# Designing a minibinder against a DUF6968 protein

The starting design was a 93-residue minibinder that laid one strand alongside a strand of its target, a DUF6968 domain-containing protein from Pseudomonadota, and rested a helix on the adjoining surface. All structures and binding outcomes here were predicted by computer rather than measured.

Target: MAVGQLNQNWIAQRTLLAMDADGREFALTFGVGAPYETGTGECACAVLLDGLERAPHVLFGVDTWQALQLGVQFAIHMLQGFVAQGGQLLWPQEREPMAISELIPAMLPPLAR

Starting design: MEEIEFKFEDGSTITLKISDDGWQDVKYTKDGSTLEVRAKATELEDMIFVSIEFEGMIYAAFVQKNEEKISSRALQSMFKTVLKKKEEREAEQ

Folding the sequences together gives this model.
Amino acid sequence: MAVGQLNQNWIAQRTLLAMDADGREFALTFGVGAPYETGTGECACAVLLDGLERAPHVLFGVDTWQALQLGVQFAIHMLQGFVAQGGQLLWPQEREPMAISELIPAMLPPLAR
Amino acid sequence: MEEIEFKFEDGSTITLKISDDGWQDVKYTKDGSTLEVRAKATELEDMIFVSIEFEGMIYAAFVQKNEEKISSRALQSMFKTVLKKKEEREAEQ
């Protein structure tokens, strides 16, 4: 009843303040659900993009590992698109601008051989 | 505007136009059942991002041009999953 129902399986999420190119401020929540087997041979992972998309997305991958990775990468991709179109992401408390790179850890260096 | 044909392991095919700006009508047929949906295909570096909209959800898959077999299976699974959902909805009515 009071439950947001189909989002009950979000395993990770973050809420930011967002400001579009017109200066409108809104809450932006992104996240991923637990990856799962679809029953049609592949796996999928739900992606939450509340504030940017009206509906959650379901990303398909060959296994739960890939589906999860693609889900996370897709969320970041959508945030990048929002910023590229003139949007701003802000830390909620400080209201300081946040760079996308602060959401994407740098690649770890290759291990020595 | 580039068109790409995807051949699935079961012999079915889908042709998509690569476009930054447009949803397109796509027909997917499997074993006599037909799915007609809006789809979008966007080129993203060495990948193609394909999404379809069905009943308020967006289902999507990446297709890597140099790893077609794996990516094509995910795309095939996506269309089959949505077709199965369509059939389930129609049976409930």
């Amino acid at each position: 009843m009071a439950v947001g129902q189909l989002n009950q399986n979000w395993i990770a999420q973050r809420t930011l303040l967002a400001m579009d190119a017109d200066g409108r401020e809104f809450a932006l929540t992104f996240g991923v659900g637990a990856p799962y087997e679809t029953g049609t041979g592949e796996c999928a992972c739900a992606v939450l993009l509340d504030g940017l998309e009206r509906a959650p997305h379901v990303l398909f991958g060959v296994d739960t590992w890939q589906a999860l990775q693609l889900g996370v990468q897709f969320a970041i991709h959508m945030l990048q698109g929002f910023v590229a179109q003139g949007g701003q992401l802000l830390w909620p408390q400080e209201r300081e601008p946040m760079a996308i790179s602060e959401l994407i850890p740098a690649m770890l260096p290759p291990l020595a051989r | 505007m580039e068109e790409i044909e995807f051949k699935f392991e079961d012999g079915s095919t889908i042709t998509l136009k690569i476009s930054d700006d447009g949803w397109q009508d796509v027909k997917y047929t499997k074993d006599g059942s037909t799915l007609e949906v809006r789809a979008k295909a966007t080129e993203l570096e060495d990948m193609i991002f394909v999404s379809i909209e069905f009943e308020g959800m967006i289902y999507a898959a990446f297709v890597q041009k140099n790893e077609e077999k794996i990516s094509s299976r995910a795309l095939q699974s996506m269309f089959k999953t949505v077709l199965k959902k369509k059939e389930e909805r129609e049976a409930e009515q």

Binder Ile58 and Ala60 paired the strands through backbone hydrogen bonds to target Val58 and Phe60. Binder Phe49 and Phe62 covered a hydrophobic patch formed by target Leu59, Leu70 and Phe74. The binder helix lay over target Phe60 and made polar contacts with target Thr38, Thr40 and Glu42. Each candidate mutated the best design so far, and only improvements were carried forward.

(1) The first candidate changed Phe62 to Arg, replacing a ring that lay against target Leu59 and Leu70. Think of this as a downgrade to predicted binding. Arginine kept only the contact with target Leu70, and its charge probably suited the hydrophobic patch poorly.

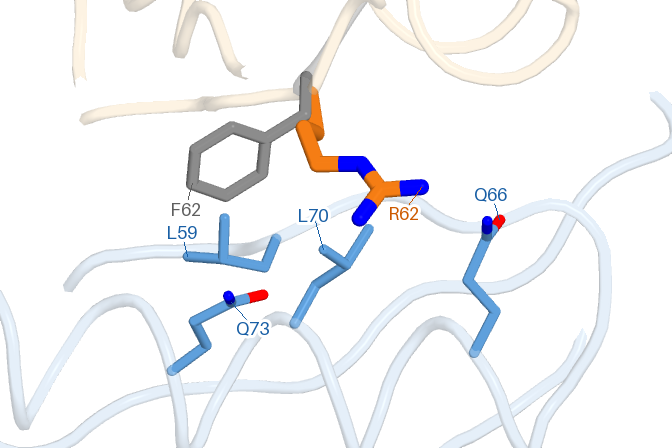
Phe62 to Arg, with the old side chain gray, the new one orange, and target Leu59, Gln66, Leu70 and Gln73 blue. These views use one predicted model apiece and draw its polar contacts as dashes; the discussion ignores those that don't recur across predictions.

(2) Glu55 to Asp came with Ala74 to Val. The glutamate, in a loop, had no lasting target contact, while the alanine touched target Phe60. For this candidate, predicted binding strength grew, and both mutations were kept. Aspartate also found no steady partner, but valine spanned target Phe60, Gly61 and Val62. Its extra methyl groups may have filled spare room, though neither mutation was tested alone.

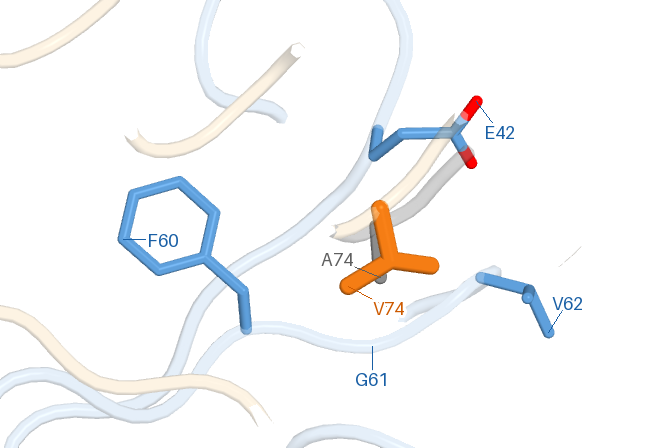
Ala74 to Val beside target Phe60, Gly61 and Val62.

(3) Tyr59 to Phe was paired with Ala60 to Leu. The tyrosine rested on target Val58 and Phe60, and the alanine bonded to their backbone. With both swapped in, the binder was predicted to bind about as before. Those contacts survived and leucine reached target Leu59 and Phe74, but binder Phe49 lost target Phe74, suggesting that one contact had merely replaced another.

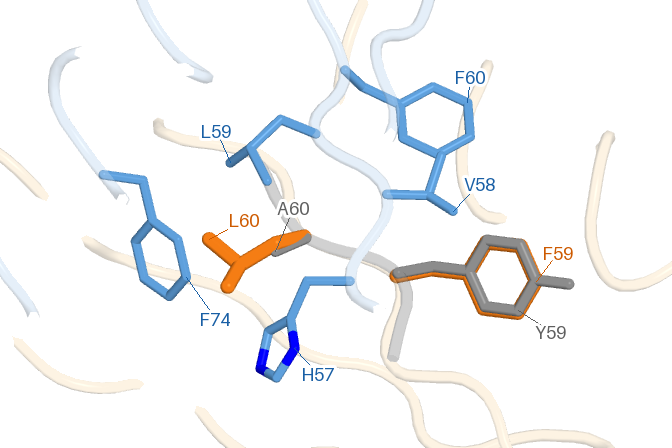
Tyr59 to Phe and Ala60 to Leu near target Val58, Leu59, Phe60 and Phe74.

(4) Ala61 to Thr altered a strand residue that only grazed target Phe60. Think of it as neutral for modelled binding. Threonine leaned on that residue and hydrogen-bonded to its backbone, but binder Phe62 lost target Leu59, perhaps cancelling the gain.

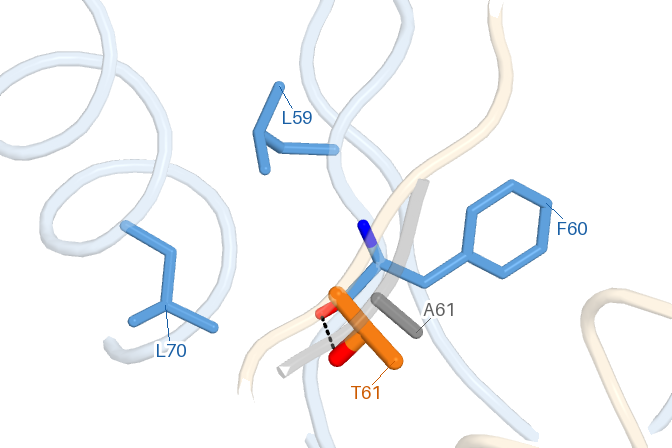
Ala61 to Thr beside target Leu59, Phe60 and Leu70.

(5) Phe49 to Met and Met78 to Tyr replaced residues touching target Phe74 and Phe60, respectively. For this pair, predicted binding strength shrank sharply. The binder could not be placed reliably, so there were no new contacts to interpret. A bulky tyrosine may have crowded the helix against the target.

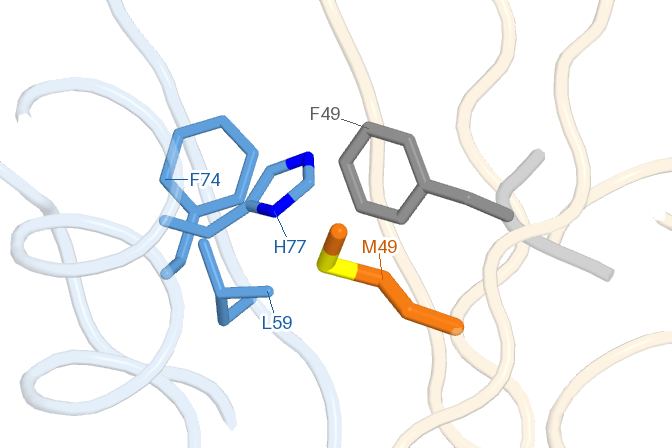
Phe49 to Met with target Leu59, Phe74 and His77.

(6) Tyr59 to Val came with Arg73 to Ile. The tyrosine covered target Val58 and Phe60, and the arginine formed a salt bridge with target Glu42. Swapping these in gave a much weaker predicted binder, with no dependable position on the target. Losing the ring, the charge or both could have been responsible.

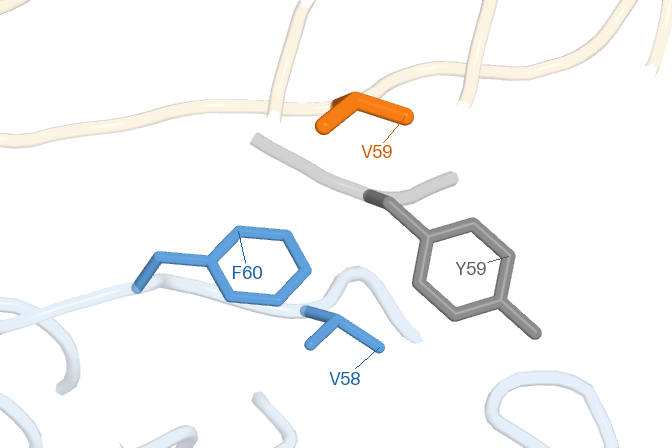
Tyr59 to Val with target Val58 and Phe60.

(7) Met78 to Val and Lys80 to Thr changed helix residues resting on target Phe60 and Thr40, respectively. Think of the pair as an upgrade to predicted binding; both were carried forward. Valine still touched target Phe60, while threonine only brushed target Thr40. Binder Phe49, Ile58 and Ser77 gained contacts, although Ser77 lost a backbone hydrogen bond. The shorter side chains may have let the binder settle more snugly.

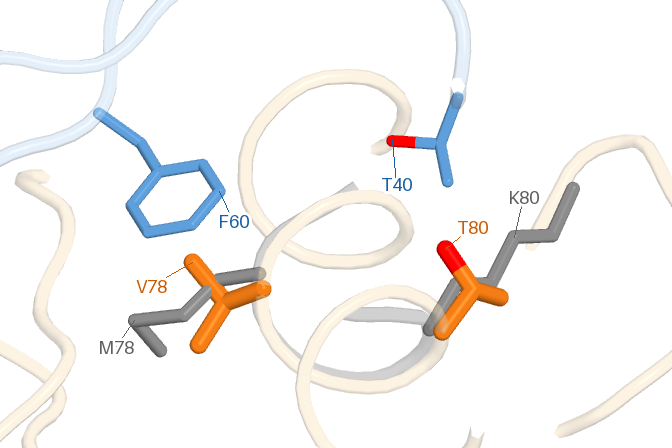
Met78 to Val and Lys80 to Thr beside target Thr40 and Phe60.

(8) Phe49 to Leu replaced a ring spanning target Leu59 and Phe74. For this candidate, computed binding strength persisted. Leucine touched only target Phe74, which binder Phe62 now also reached, so a smaller hydrophobic side chain apparently sufficed.

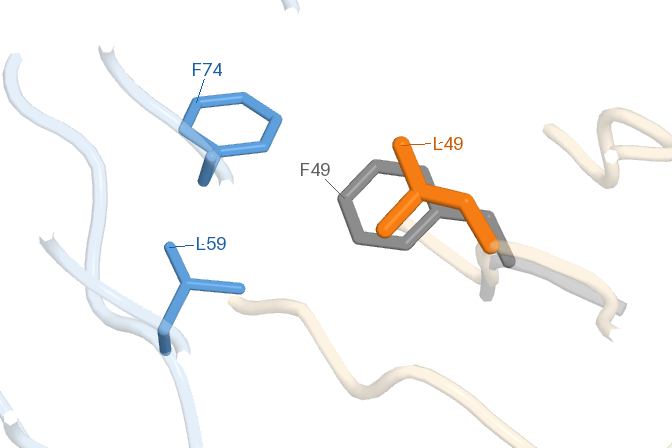
Phe49 to Leu beside target Leu59 and Phe74.

(9) Ala60 to Leu returned, now with Ser77 to Val. The alanine paired with the target strand; the serine hydrogen-bonded to target Thr38 and Thr40 and touched target Glu42 and Phe60. With both swapped in, the binder was expected to bind more weakly. Leucine added contacts with target His57, Val58, Leu59 and Phe74, while valine kept the serine's packing without its hydrogen bonds. Since leucine had been tolerated in candidate 3, suspicion fell on valine.

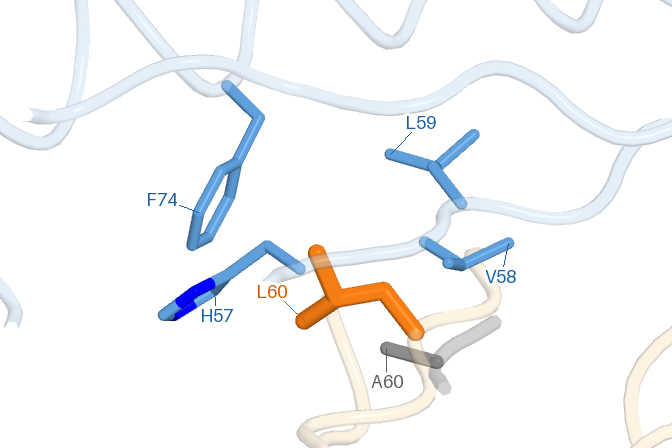
Ala60 to Leu among target His57, Val58, Leu59 and Phe74.

(10) Ser77 to Val was next made alone, replacing the hydroxyl that bonded to target Thr38 and Thr40. Think of it as a predicted downgrade to binding. Valine still touched target Glu42 and Phe60, so the missing hydrogen bonds were the likely cost. A nonpolar side chain offers nearby threonine hydroxyls no bonding partner.

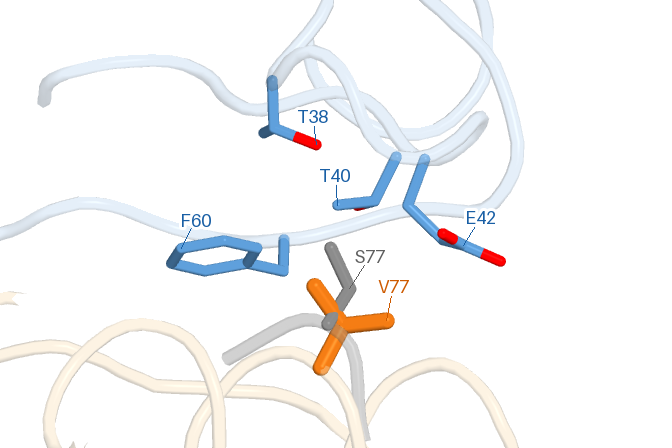
Ser77 to Val among target Thr38, Thr40, Glu42 and Phe60.

(11) Phe62 to Ser accompanied Arg73 to Lys. The ring covered target Leu59 and Leu70, while the arginine by now only skimmed target Glu42. For this pair, modelled binding strength fell steeply. Serine scarcely reached target Leu70, lysine had no steady contact, and the binder shifted, losing the hydrogen bonds from its Ser77. Together with candidate 1, this suggested that the ring was an anchor, though lysine may have contributed to the loss.

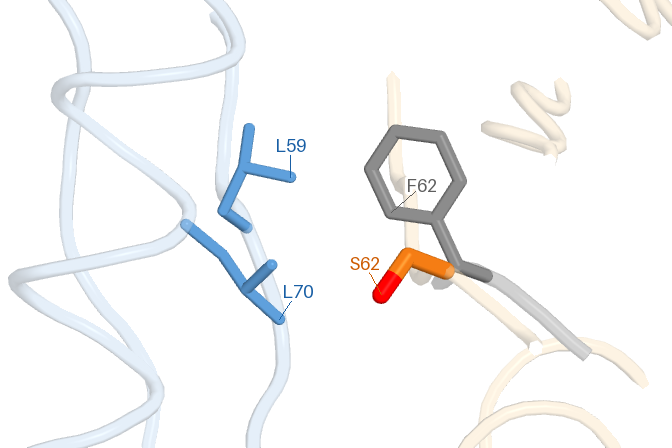
Phe62 to Ser beside target Leu59 and Leu70.

(12) Thr81 to Gln came with Glu92 to Pro. The threonine touched target Phe60; the glutamate had no regular target partner. Swapping in both left a weaker predicted binder. Glutamine kept the contact and bonded to the backbone of target Thr38, but binder Ser77 lost its bonds to target Thr38 and Thr40. Glutamine may have displaced the serine, or proline, though off the interface, may have disturbed the helix end.

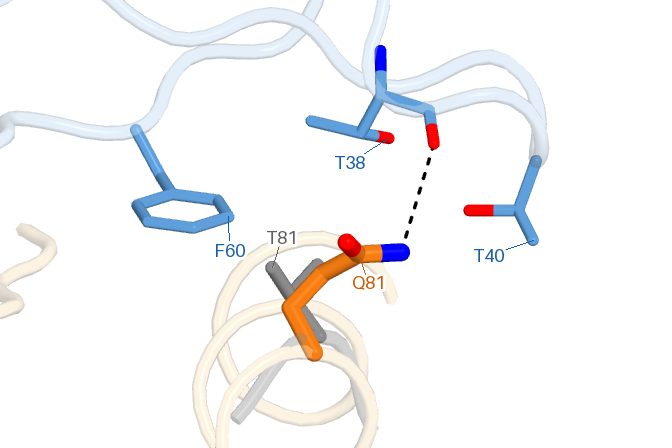
Thr81 to Gln near target Thr38, Thr40 and Phe60.

(13) Phe49 to Met was combined with Asp55 to His. The ring touched target Leu59 and Phe74, and the aspartate grazed target Gln5. Think of these mutations as neutral for predicted binding. Methionine retained target Phe74, and histidine made no lasting contact. This tolerance pointed to Met78 to Tyr as the likelier problem in candidate 5.

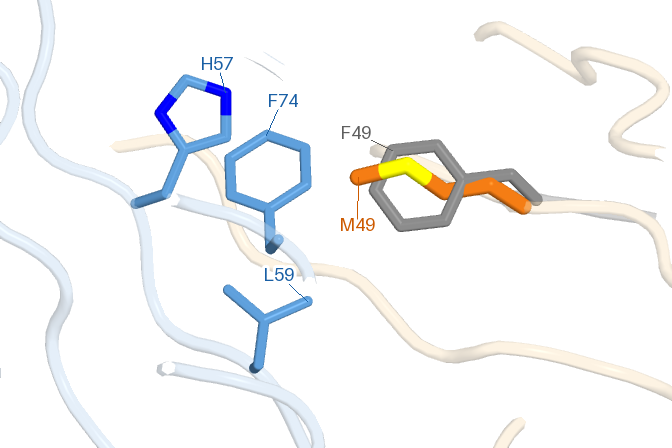
Phe49 to Met near target His57, Leu59 and Phe74.

(14) Val74 to Ala and Val78 to Met restored two starting residues. Both valines touched target Phe60, and the first also reached target Gly61 and Val62. For this candidate, predicted binding strength shrank greatly. Alanine lost target Val62, while methionine still met target Phe60. The result implied that one or both valines underlay the earlier gains, without separating their effects.

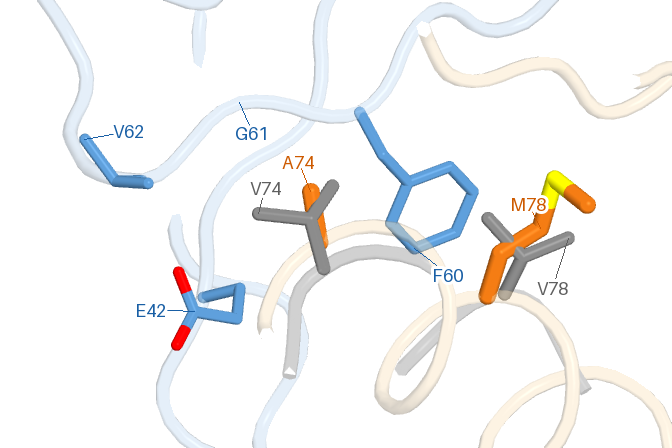
Val74 to Ala and Val78 to Met beside target Phe60, Gly61 and Val62.

(15) Met57 to Val changed a strand residue lying against target Leu6 and Pro56. With valine swapped in, the binder was predicted to bind more strongly, and the mutation was kept. Valine touched only target Leu6, so contacts did not explain the gain. Its beta-branched shape, which favors strands, may have steadied the pairing.

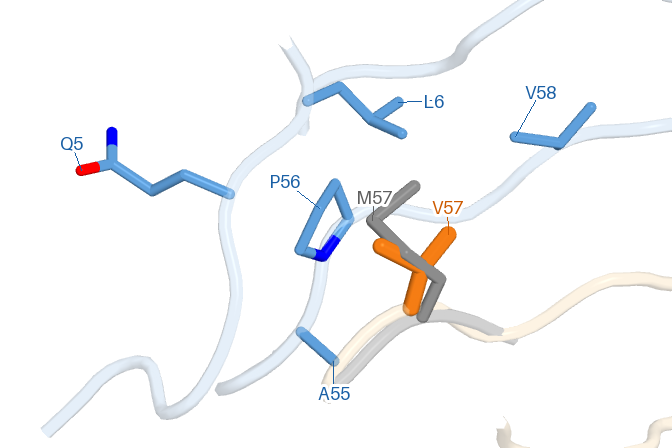
Met57 to Val near target Leu6, Pro56 and Val58.

(16) Leu44 to Glu altered a strand residue that no longer had a consistent target contact. Think of it as neutral for computed binding. Glutamate only brushed target His77, and its charge could probably remain in water at the interface rim.

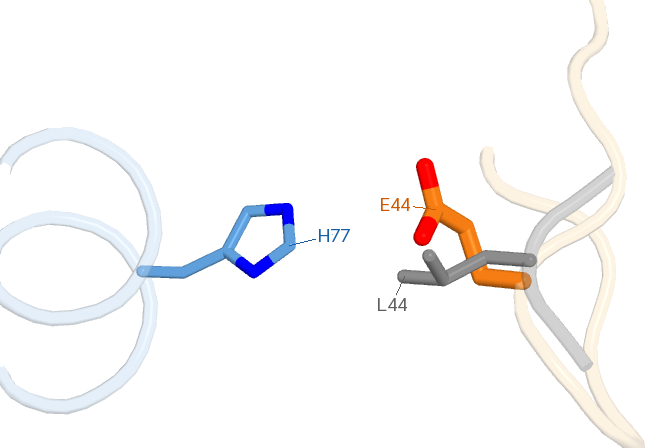
Leu44 to Glu near target His77.

(17) Ala60 to Ser changed a residue bonded through its backbone to target Val58 and Phe60. For this candidate, predicted binding strength held about level. Serine kept those bonds, and binder Ile70 picked up target Val62. As with leucine here, the backbone seemed to matter more than the side chain.

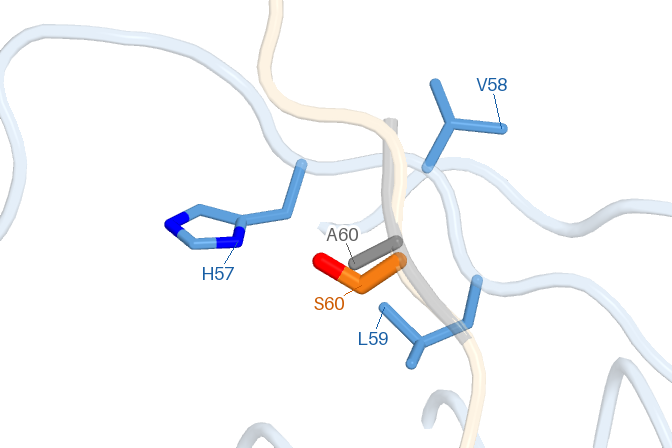
Ala60 to Ser beside target His57, Val58 and Leu59.

The best design overall was candidate 15, which carried Glu55 to Asp, Met57 to Val, Ala74 to Val, Met78 to Val and Lys80 to Thr. Its predicted binding was far better than that of the starting design, and its interface was modelled with confidence.

Final design: MEEIEFKFEDGSTITLKISDDGWQDVKYTKDGSTLEVRAKATELEDMIFVSIEFDGVIYAAFVQKNEEKISSRVLQSVFTTVLKKKEEREAEQ

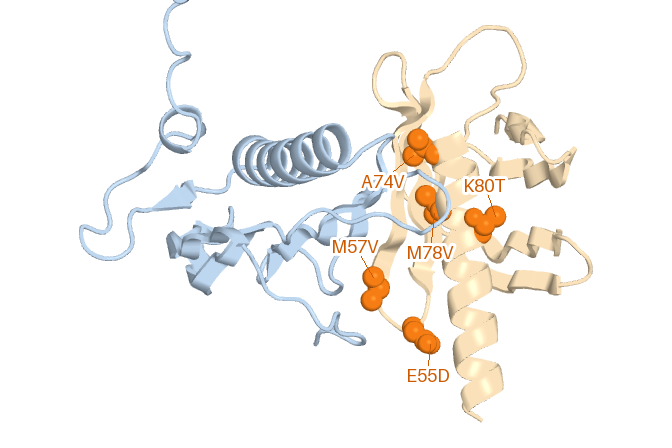
The final complex, with the target pale blue, the binder pale orange and the side chains that differ from the start as orange spheres.

Against this target, the predictions favored strand pairing through binder Ile58 and Ala60, supported by valine at binder position 57, an aromatic ring at 59, and phenylalanine at 62 over target Leu59 and Leu70. On the binder helix, they favored compact valines at 74 and 78 around target Phe60, with Ser77 offering a hydroxyl to target Thr38. Binder Arg73, facing target Glu42, and binder Thr81, on target Phe60, looked worth keeping, although neither was mutated alone.

Binder position 49 accepted other hydrophobic side chains, and the changes at 44, 60 and 61 brought no predicted benefit. The predictions disfavored a charged or small polar residue at binder position 62, loss of the hydroxyl at 77 and, less certainly, a bulky ring at 78 or loss of the ring at 59.